Designing a nanobody against a ribosomal subunit interface protein

How do you grip a protein surface made mostly of strands, where greasy side chains sit right beside polar ones? That is the problem posed by this site on the ribosomal subunit interface protein from Actinosynnema. A binder has to cover exposed phenylalanine, methionine and proline while accommodating nearby histidines, asparagines and charged groups.

The target, possibly one domain of the full protein: MSKAREIVNMQLSLARRVPEAAREYAGVKIGCLGKYAPGEVPFAMVRLSYDGPRRLVAHGTLHVDGHAVNADAGADTFIEVVDLLQDRLKAQLVKMHG

The starting nanobody: QVQLVESGGGLVQAGGSLRLSCAASGFTGRIINMYWYRQAPGKEREWVAAINAGGGITRYADSVKGRFTISRDNAKNTVYLQMNSLKPEDTAVYYCNVFELLPGFRTPGYWGQGTQVTVSA

The two are predicted to dock like this:
């Protein structure tokens, strides 16, 4: 089974104040995680919202082979919070391999 | 505990059609993404189709694209797989897999017991 596939299907929930540019950035960064999964990941679910006046929080979930992989992140920009979410989701996917 | 009941499997000739159903019950949160997987004898389980919580986004494995259609009835928390133009290589036990959304953004997943689909040449 090839592990090089991109996650192309993303359910993104952006709170009203989150810049729309975050949609494309999250799609690209989280989509690249497919290669670390032990099987097909048909969807990724990502939520971006504010926790207070300037703090972004992200929650991400991947479903692969009946298992959920979840991570949270917080940062002051959407680039930082998405990058951190990507790192944390990657770590969880790697743990699935053992 | 969540229970998933698949039905609609059976024996069919190549070129035929079947419709699988999977009804979910016993959940405390909202059922979100629903999936179909299949496992042929001696092979690894493979993903077949996916549908999101709203039903507006569907995805299919390349091997079934154009022949299979996933749908859902949210009032019944039931997912369906319409299988047309069946081939012997579609022979497998078909499993539904559903995820529940719980507080704290937890999404536990559940499997049904499977329903056998056999496609004769």
């Amino acid at each position: 089974m090839s592990k090089a596939r991109e996650i192309v299907n993303m359910q993104l929930s952006l709170a009203r104040r989150v810049p729309e540019a975050a949609r494309e950035y999250a799609g690209v960064k989280i989509g690249c995680l497919g290669k670390y999964a032990p099987g097909e990941v048909p969807f990724a679910m990502v939520r971006l919202s504010y926790d207070g006046p300037r703090r972004l929080v992200a929650h991400g979930t991947l479903h692969v082979d009946g298992h959920a992989v979840n991570a949270d992140a917080g940062a002051d920009t959407f680039i930082e919070v998405v990058d951190l979410l990507q790192d944390r989701l990657k770590a969880q996917l790697v743990k699935m391999h053992g | 505990q969540v229970q998933l009941v698949e039905s609609g499997g059976g024996l069919v000739q190549a070129g035929g059609s079947l419709r699988l159903s999977c009804a979910a019950s016993g959940f405390t949160g909202r059922i979100i993404n629903m999936y179909w997987y299949r496992q042929a004898p001696g092979k690894e389980r493979e993903w077949v189709a996916a549908i999101n919580a709203g039903g507006g986004i569907t995805r299919y494995a390349d091997s079934v694209k154009g022949r299979f259609t996933i749908s859902r009835d949210n009032a019944k928390n039931t997912v369906y797989l319409q299988m047309n133009s069946l081939k012997p290589e579609d022979t497998a036990v078909y499993y539904c897999n559903v995820f529940e959304l719980l507080p704290g953004f937890r999404t536990p997943g559940y499997w049904g017991q499977g329903t056998q689909v056999t496609v004769s040449a």

Numbering runs sequentially along each chain, not by an antibody scheme. All structures and binding effects here are model predictions, and experiments might show something different. Each round edits the working design, the best nanobody so far, and is compared with it.

Round 1. The edits are N33A+G54P+F99Y+T107E. In the binder, Asn33 hydrogen-bonds to target Gln11 and touches Phe43 and His63, while Gly54 has no steady partner. Binder Phe99 lies against target His63, Gly66, His67 and Ala68, and binder Thr107 meets target Thr61 and His63. The variant's affinity is estimated to be lower than the working design's. It has no reliable pose, so blame is hard to assign, and the starting nanobody stays.

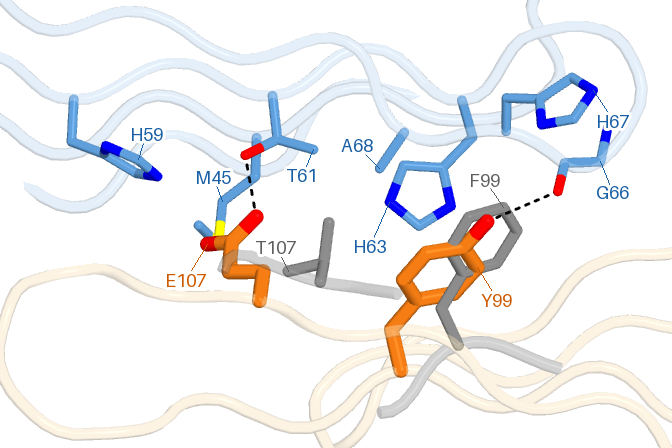
T107E and F99Y near target Thr61, His63 and His67, with old side chains gray, new ones orange and target residues blue. The close-ups each come from a single predicted structure, whose polar contacts are dashed; some don't hold up in repeat predictions, and the text doesn't count them.

Round 2. Next comes R30E+N33A+G55D+P108R. Of these binder residues, only Asn33 in CDR1 has steady contacts, with target Gln11, Phe43 and His63. Predicted binding rises sharply. Ala33 keeps only target Phe43, and neighboring binder Ile32 now packs on Phe43 and His63. Binder Asp55 and Arg108 graze target Gln11 and Ala68 respectively, and Glu30 has no steady contact. A small nonpolar residue may let CDR1 settle over the phenylalanine, though no edit is isolated. All four carry forward.

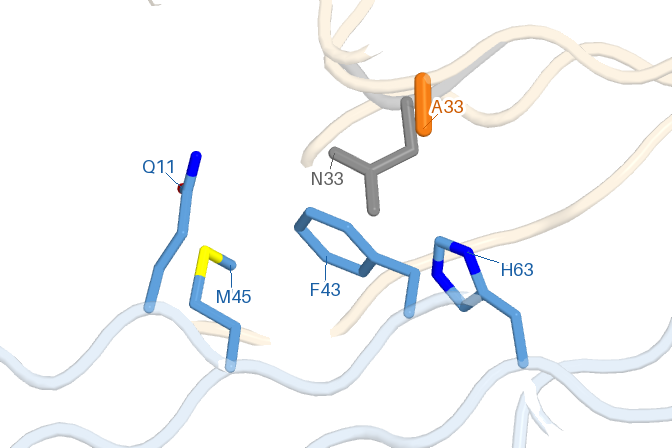
N33A beside target Gln11, Phe43, Met45 and His63.

Round 3. I32V+G109S trims binder Ile32, which rests on target Phe43 and His63, and alters Gly109, which brushes target Gly66. Next to the working design, the variant is predicted to bind worse. Val32 shifts to target Met45 and Ser109 hydrogen-bonds to the Gly66 backbone, but binder Trp111 loses target Asp65. The new bond may not repay the lost packing, and the pair is dropped.

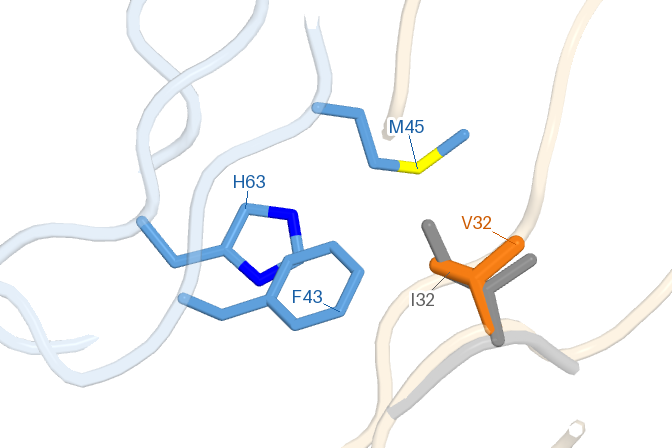
I32V among target Phe43, Met45 and His63.

Round 4. Y35S+N97T replaces binder Tyr35, which covers target Pro42, Phe43 and His63 and hydrogen-bonds to that histidine, and Asn97, which skims target Gly66. The pair is likely a wash. Ser35 only grazes target Pro42, and Thr97 has no steady partner. Framework Tyr37 and Trp111 gain contacts with target Gly66, perhaps offsetting the missing ring, although Trp111 loses Asp65. The working design stays.

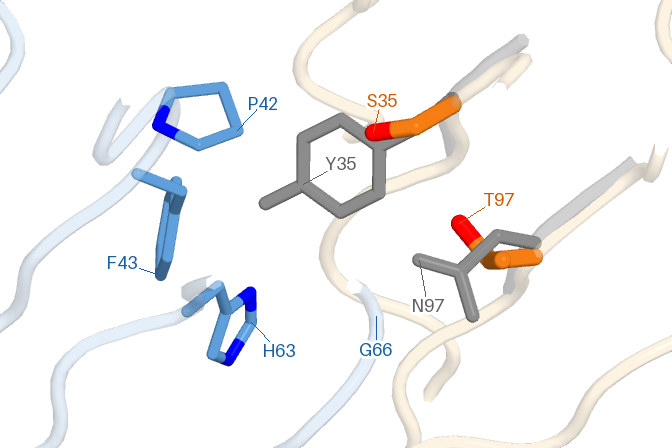
Y35S and N97T near target Pro42, Phe43, His63 and Gly66.

Round 5. I32V+N97R changes binder Ile32, on target Phe43 and His63, and Asn97, at the edge of target Gly66. Affinity is estimated to fall far below the working design's. No dependable pose emerges. One possibility is that a long, charged arginine has no room beside the target's loop.

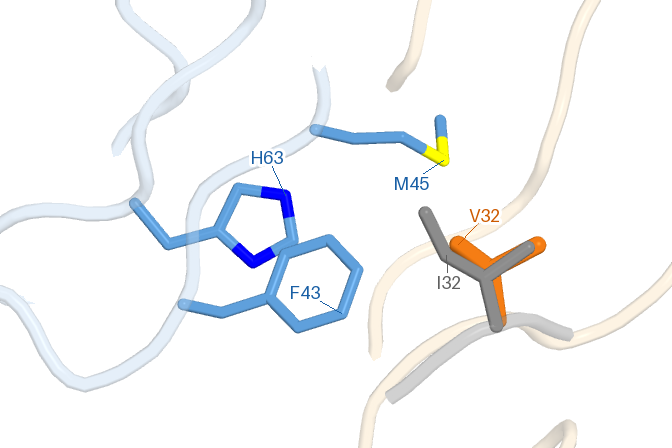
I32V near target Phe43, Met45 and His63, with the variant laid onto the earlier pose.

Round 6. In D55H+N97D+F99M+R108W, binder Asp55, Asn97 and Arg108 start with light contacts to target Gln11, Gly66 and Ala68 respectively. Binder Phe99 sits against target His63 and Gly66 through Ala68. Modelled binding drops steeply. The complex is too uncertain to read, but flexible methionine may be a poor substitute for a flat ring.

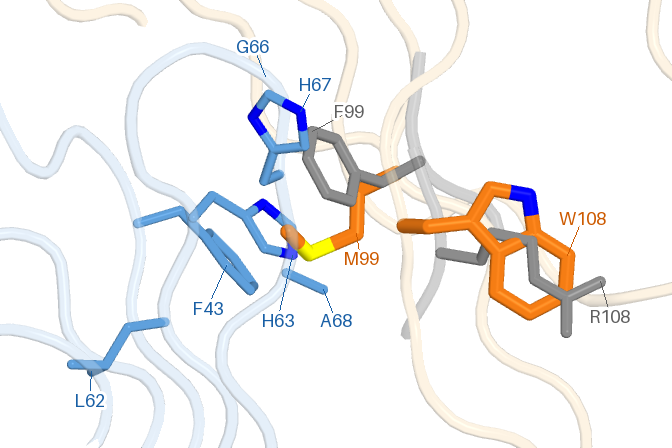
F99M and R108W near target His63, His67 and Ala68, overlaid on the earlier pose.

Round 7. N97T+L101I+F105L+T107K edits CDR3, where Asn97 and Leu101 brush target Gly66 and Met45. Binder Phe105 spans target Met45, Val46, Arg47 and His59, and binder Thr107 hydrogen-bonds to target Thr61, His63 and, through its backbone, Asn70. The variant is predicted to bind much worse than the working design. Its placement is unresolved. Thr97 was tolerated in round 4, so the lost ring and hydroxyl are likelier causes.

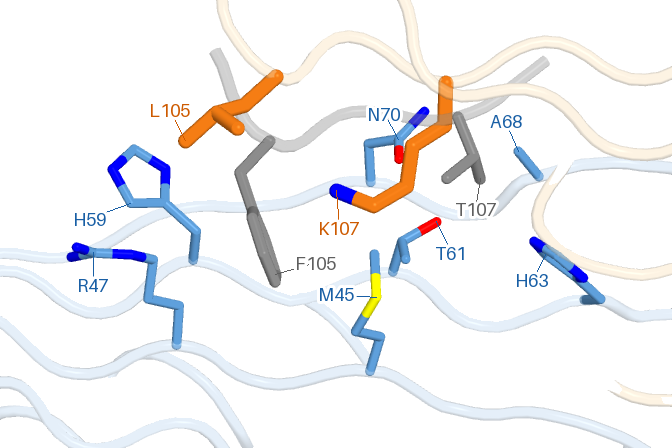
T107K and F105L near target Arg47, His59, Thr61 and His63, overlaid on the earlier pose.

Round 8. F99H+F105H swaps two binder rings: Phe99, on target His63 and Gly66 through Ala68, and Phe105, on target Met45 through Arg47 and His59. The expected result is a draw. His99 retains most of the packing and hydrogen-bonds to target His63 and the Gly66 backbone. His105 keeps target Arg47 and His59 but loses Met45 and Val46. Compact, flat rings seem to fit even when polar, but with no gain the phenylalanines stay.

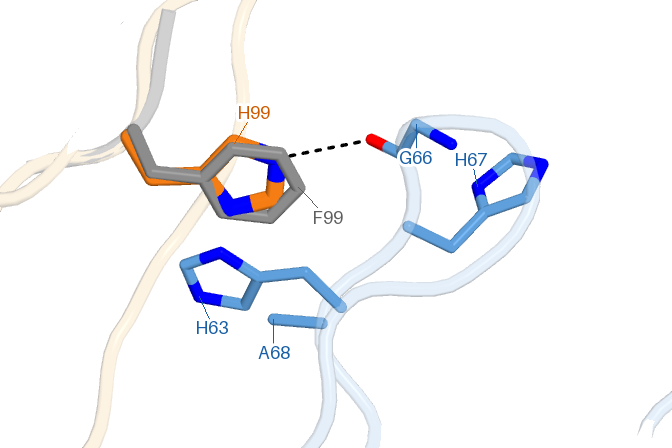
F99H beside target His63, Gly66, His67 and Ala68.

Round 9. E30R+D55G+F99Y+R108E involves binder Glu30, which has no steady partner, and Asp55 and Arg108, which graze target Gln11 and Ala68. It also adds a hydroxyl to Phe99, beside target His63 and His67. Estimated affinity is far lower than the working design's. The nanobody docks differently, with Tyr99 on target Glu40 and Pro42 and the other three making no steady contact. The hydroxyl or the reversed charges may disfavor the previous fit.

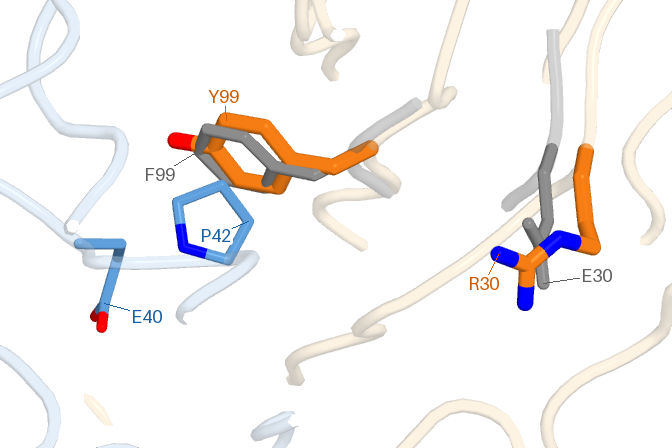
F99Y and E30R with target Glu40 and Pro42, the old binder laid onto the new pose.

Round 10. N97D+G104A alters binder Asn97, lightly touching target Gly66, and Gly104, whose backbone hydrogen-bonds to target His59. Predicted binding falls heavily. The model cannot place this variant with confidence. Aspartate may sit badly near the loop carrying target Asp65, or alanine may restrict a backbone shape that glycine allows.

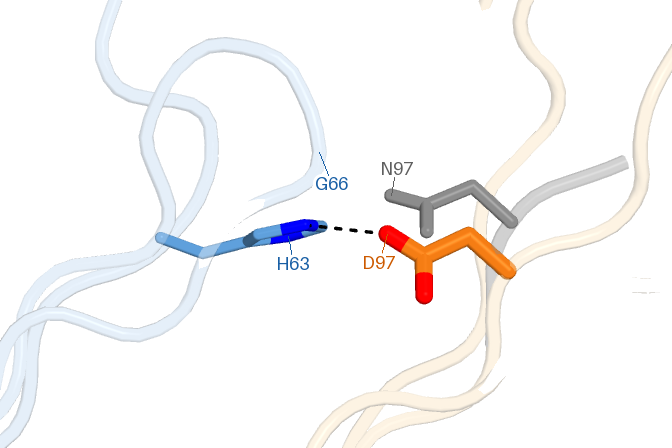
N97D near target His63 and Gly66.

Round 11. I32N+N52D+F99W+L101I touches all three CDRs. Binder Ile32 and Asn52 both contact target Phe43, with Ile32 also reaching His63 and Asn52 hydrogen-bonding to Asn9. Binder Phe99 lies by target His63 and His67, and Leu101 skims target Met45. Against the working design, modelled binding is much weaker. No clear pose survives. Added polarity around target Phe43 could be costly, as could tryptophan's bulk.

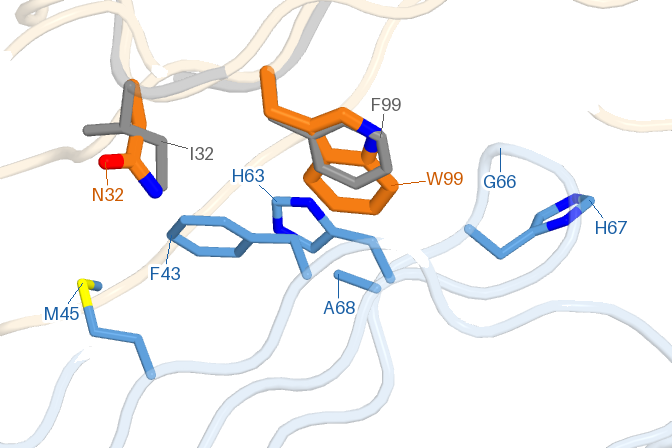
F99W and I32N near target Phe43, Met45, His63 and His67, overlaid on the earlier pose.

Round 12. F99K+G104Q+R106W+R108K changes four CDR3 residues. Phe99 packs around target His63 and His67, Gly104 bonds to target His59, Arg106 rests on target Asn70, and Arg108 brushes target Ala68. The set is likely a major setback. Its geometry is uncertain, though lysine plausibly cannot supply the ring's broad packing face.

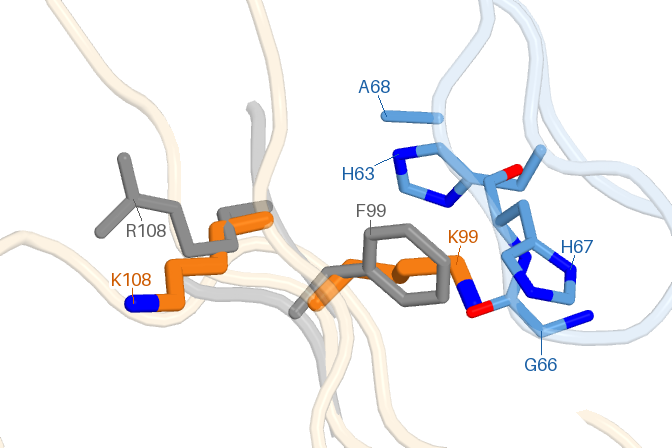
F99K and R108K near target His63, His67 and Ala68, overlaid on the earlier pose.

Round 13. F99L+F105M replaces binder Phe99, on target His63 and Gly66 through Ala68, and Phe105, on target Met45 through Arg47 and His59. Affinity is estimated to be far below the working design's. There is no trustworthy pose. Since two histidines held up at these same positions, ring shape seems to matter more than greasiness at one or both.

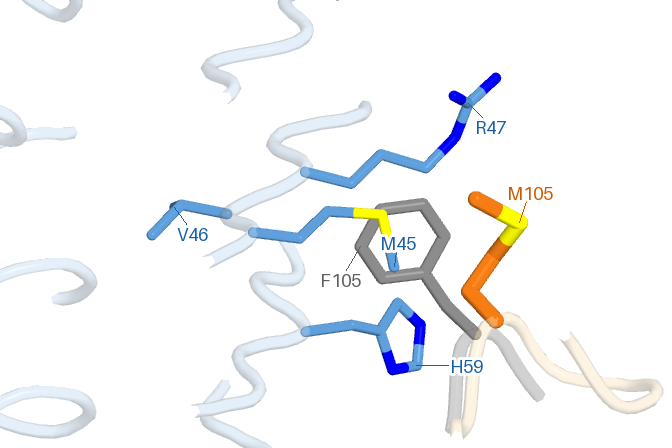
F105M beside target Met45, Val46, Arg47 and His59.

Round 14. F99V+R106K shortens binder Phe99, which lies by target His63 and His67, and exchanges Arg106, which packs on target Asn70. Binding drops sharply in the model, and the docking is unsettled. Lysine preserves the charge, so the likelier trouble is that valine is too short to replace the ring.

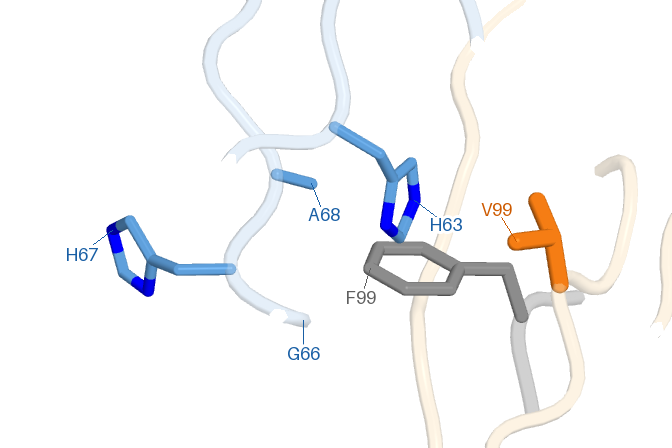
F99V beside target His63, Gly66, His67 and Ala68.

Round 15. I32V+N52V changes binder Ile32, on target Phe43 and His63, and CDR2 Asn52, which touches target Phe43 and hydrogen-bonds to Asn9. The variant is predicted to bind better than the working design. Val32 moves to target Met45, and Val52 packs on Phe43 without the hydrogen bond. Bonds to target Gly66 and His59 also disappear. Both earlier Val32 variants fared worse, which suggests that a nonpolar Val52 against the phenylalanine helps, though it is never tested alone. Both edits carry forward.

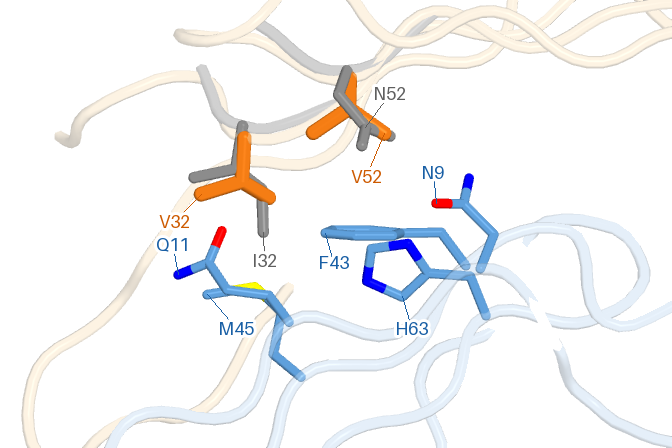
I32V and N52V near target Asn9, Phe43, Met45 and His63.

Round 16. A33L+N97P enlarges binder Ala33, which sits on target Phe43, and replaces Asn97, which grazes target Gly66. The pair is expected to be a large step back. No convincing pose is found. Leucine may crowd the phenylalanine, or proline may distort the base of CDR3.

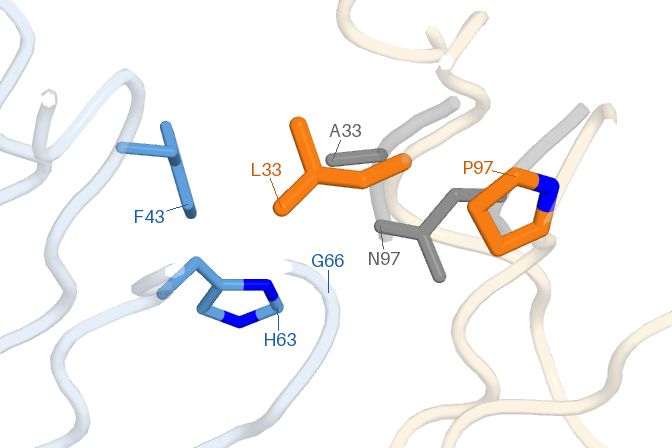
A33L and N97P near target Phe43, His63 and Gly66.

Round 17. In V32I+V52L+F99Q+R106T, binder Val32 starts on target Met45, Val52 on Phe43, Phe99 around His63 and His67, and Arg106 on Asn70. Estimated affinity is much lower than the working design's. Gln99 hydrogen-bonds to target His63 and Gly66, as His99 did, but loses His67 and Ala68. Leu52 and Thr106 keep their partners and Ile32 only skims Met45, while binder Ala33 and Tyr35 lose target Phe43. Hydrogen bonds apparently cannot make up for this much lost packing.

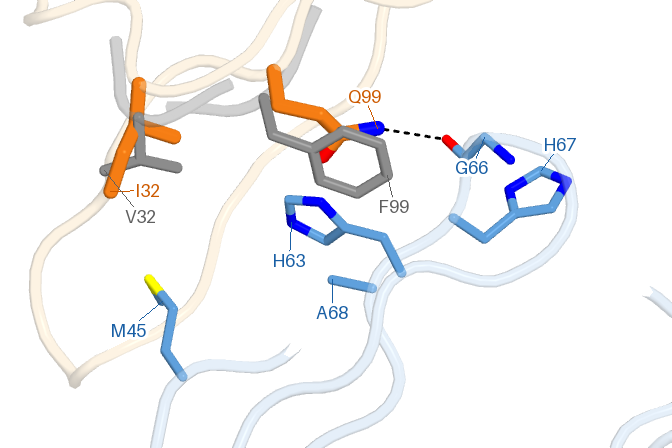
F99Q and V32I near target Met45, His63, Gly66 and His67.

Round 18. Y35S+R59V replaces binder Tyr35, on target Pro42, Phe43 and His63, and binder Arg59, on target Asn9. Predicted binding falls steeply. Ser35 has no steady contact and Val59 only brushes target Asn9 and Pro42, while binder Tyr37 trades its bond to target Asp65 for one to Gly66. Ser35 was tolerated in round 4, so the cost may come from losing Arg59, from losing both large residues, or from the changed background.

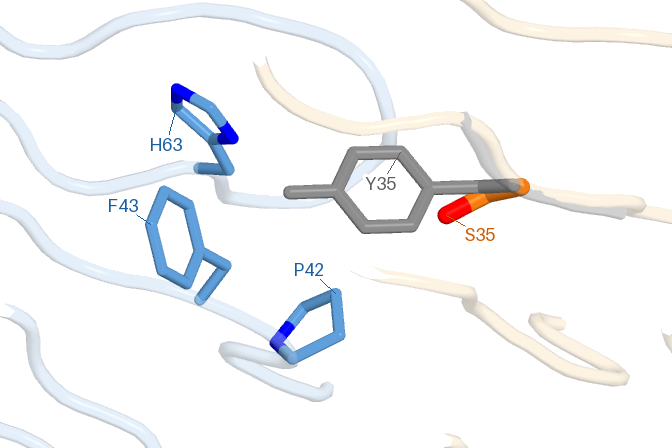
Y35S beside target Pro42, Phe43 and His63.

Round 19. A33D+Y35L+F105I+R106F changes binder Ala33 and Tyr35, both on target Phe43, along with Phe105, on target Met45 through Arg47 and His59, and Arg106, on target Asn70. Modelled binding is far worse than the working design's. The pose cannot be pinned down. Putting a charge against the phenylalanine and removing rings at 35 and 105 are both plausible causes.

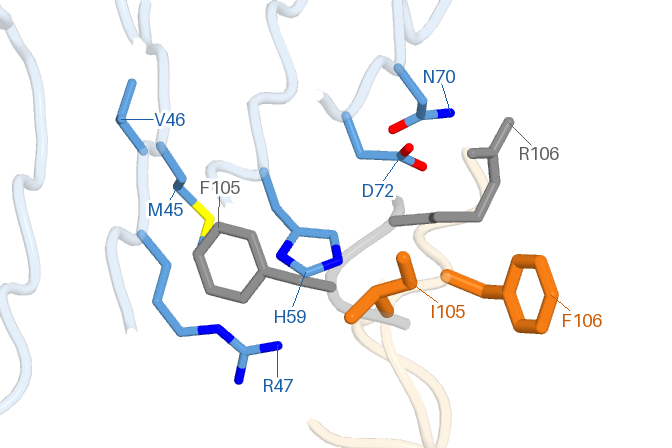
F105I and R106F near target Met45, Arg47, His59 and Asn70, overlaid on the earlier pose.

The best design is the one from round 15, carrying R30E+I32V+N33A+N52V+G55D+P108R. It has a confidently modelled interface and is predicted to bind far better than the starting nanobody.

Its sequence: QVQLVESGGGLVQAGGSLRLSCAASGFTGEIVAMYWYRQAPGKEREWVAAIVAGDGITRYADSVKGRFTISRDNAKNTVYLQMNSLKPEDTAVYYCNVFELLPGFRTRGYWGQGTQVTVSA

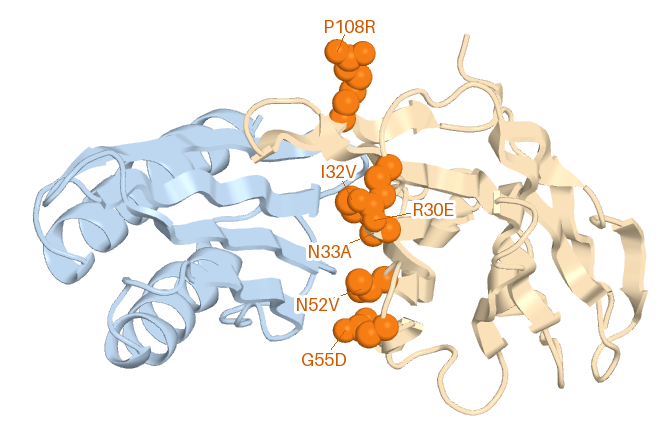
The final complex, with the target pale blue, the binder pale orange and side chains that differ from the start as orange spheres.

So what does this target want? The predictions favor small nonpolar binder residues around its Phe43 and Met45: Val32, Ala33 and Val52. In CDR3 they favor compact rings at binder 99, against target His63 and His67, and at 105, against target Arg47 and His59. Phenylalanine serves at both, and a pair of histidines does about as well.

Polar contacts complete the modelled interface. Binder Thr107 bonds to target Thr61, His63 and Asn70, and framework Tyr37 and Arg45, never edited, hold target Asp65. Binder Tyr35 and Arg59 are best not removed together.

The predictions disfavor variants with non-ring residues, tyrosine or tryptophan at binder 99, aliphatic residues at 105, charge or proline at 97, aspartate at 33 or 52, and anything but glycine at 104. Those edits all came in combinations, so each is a warning sign whose individual cost is unknown.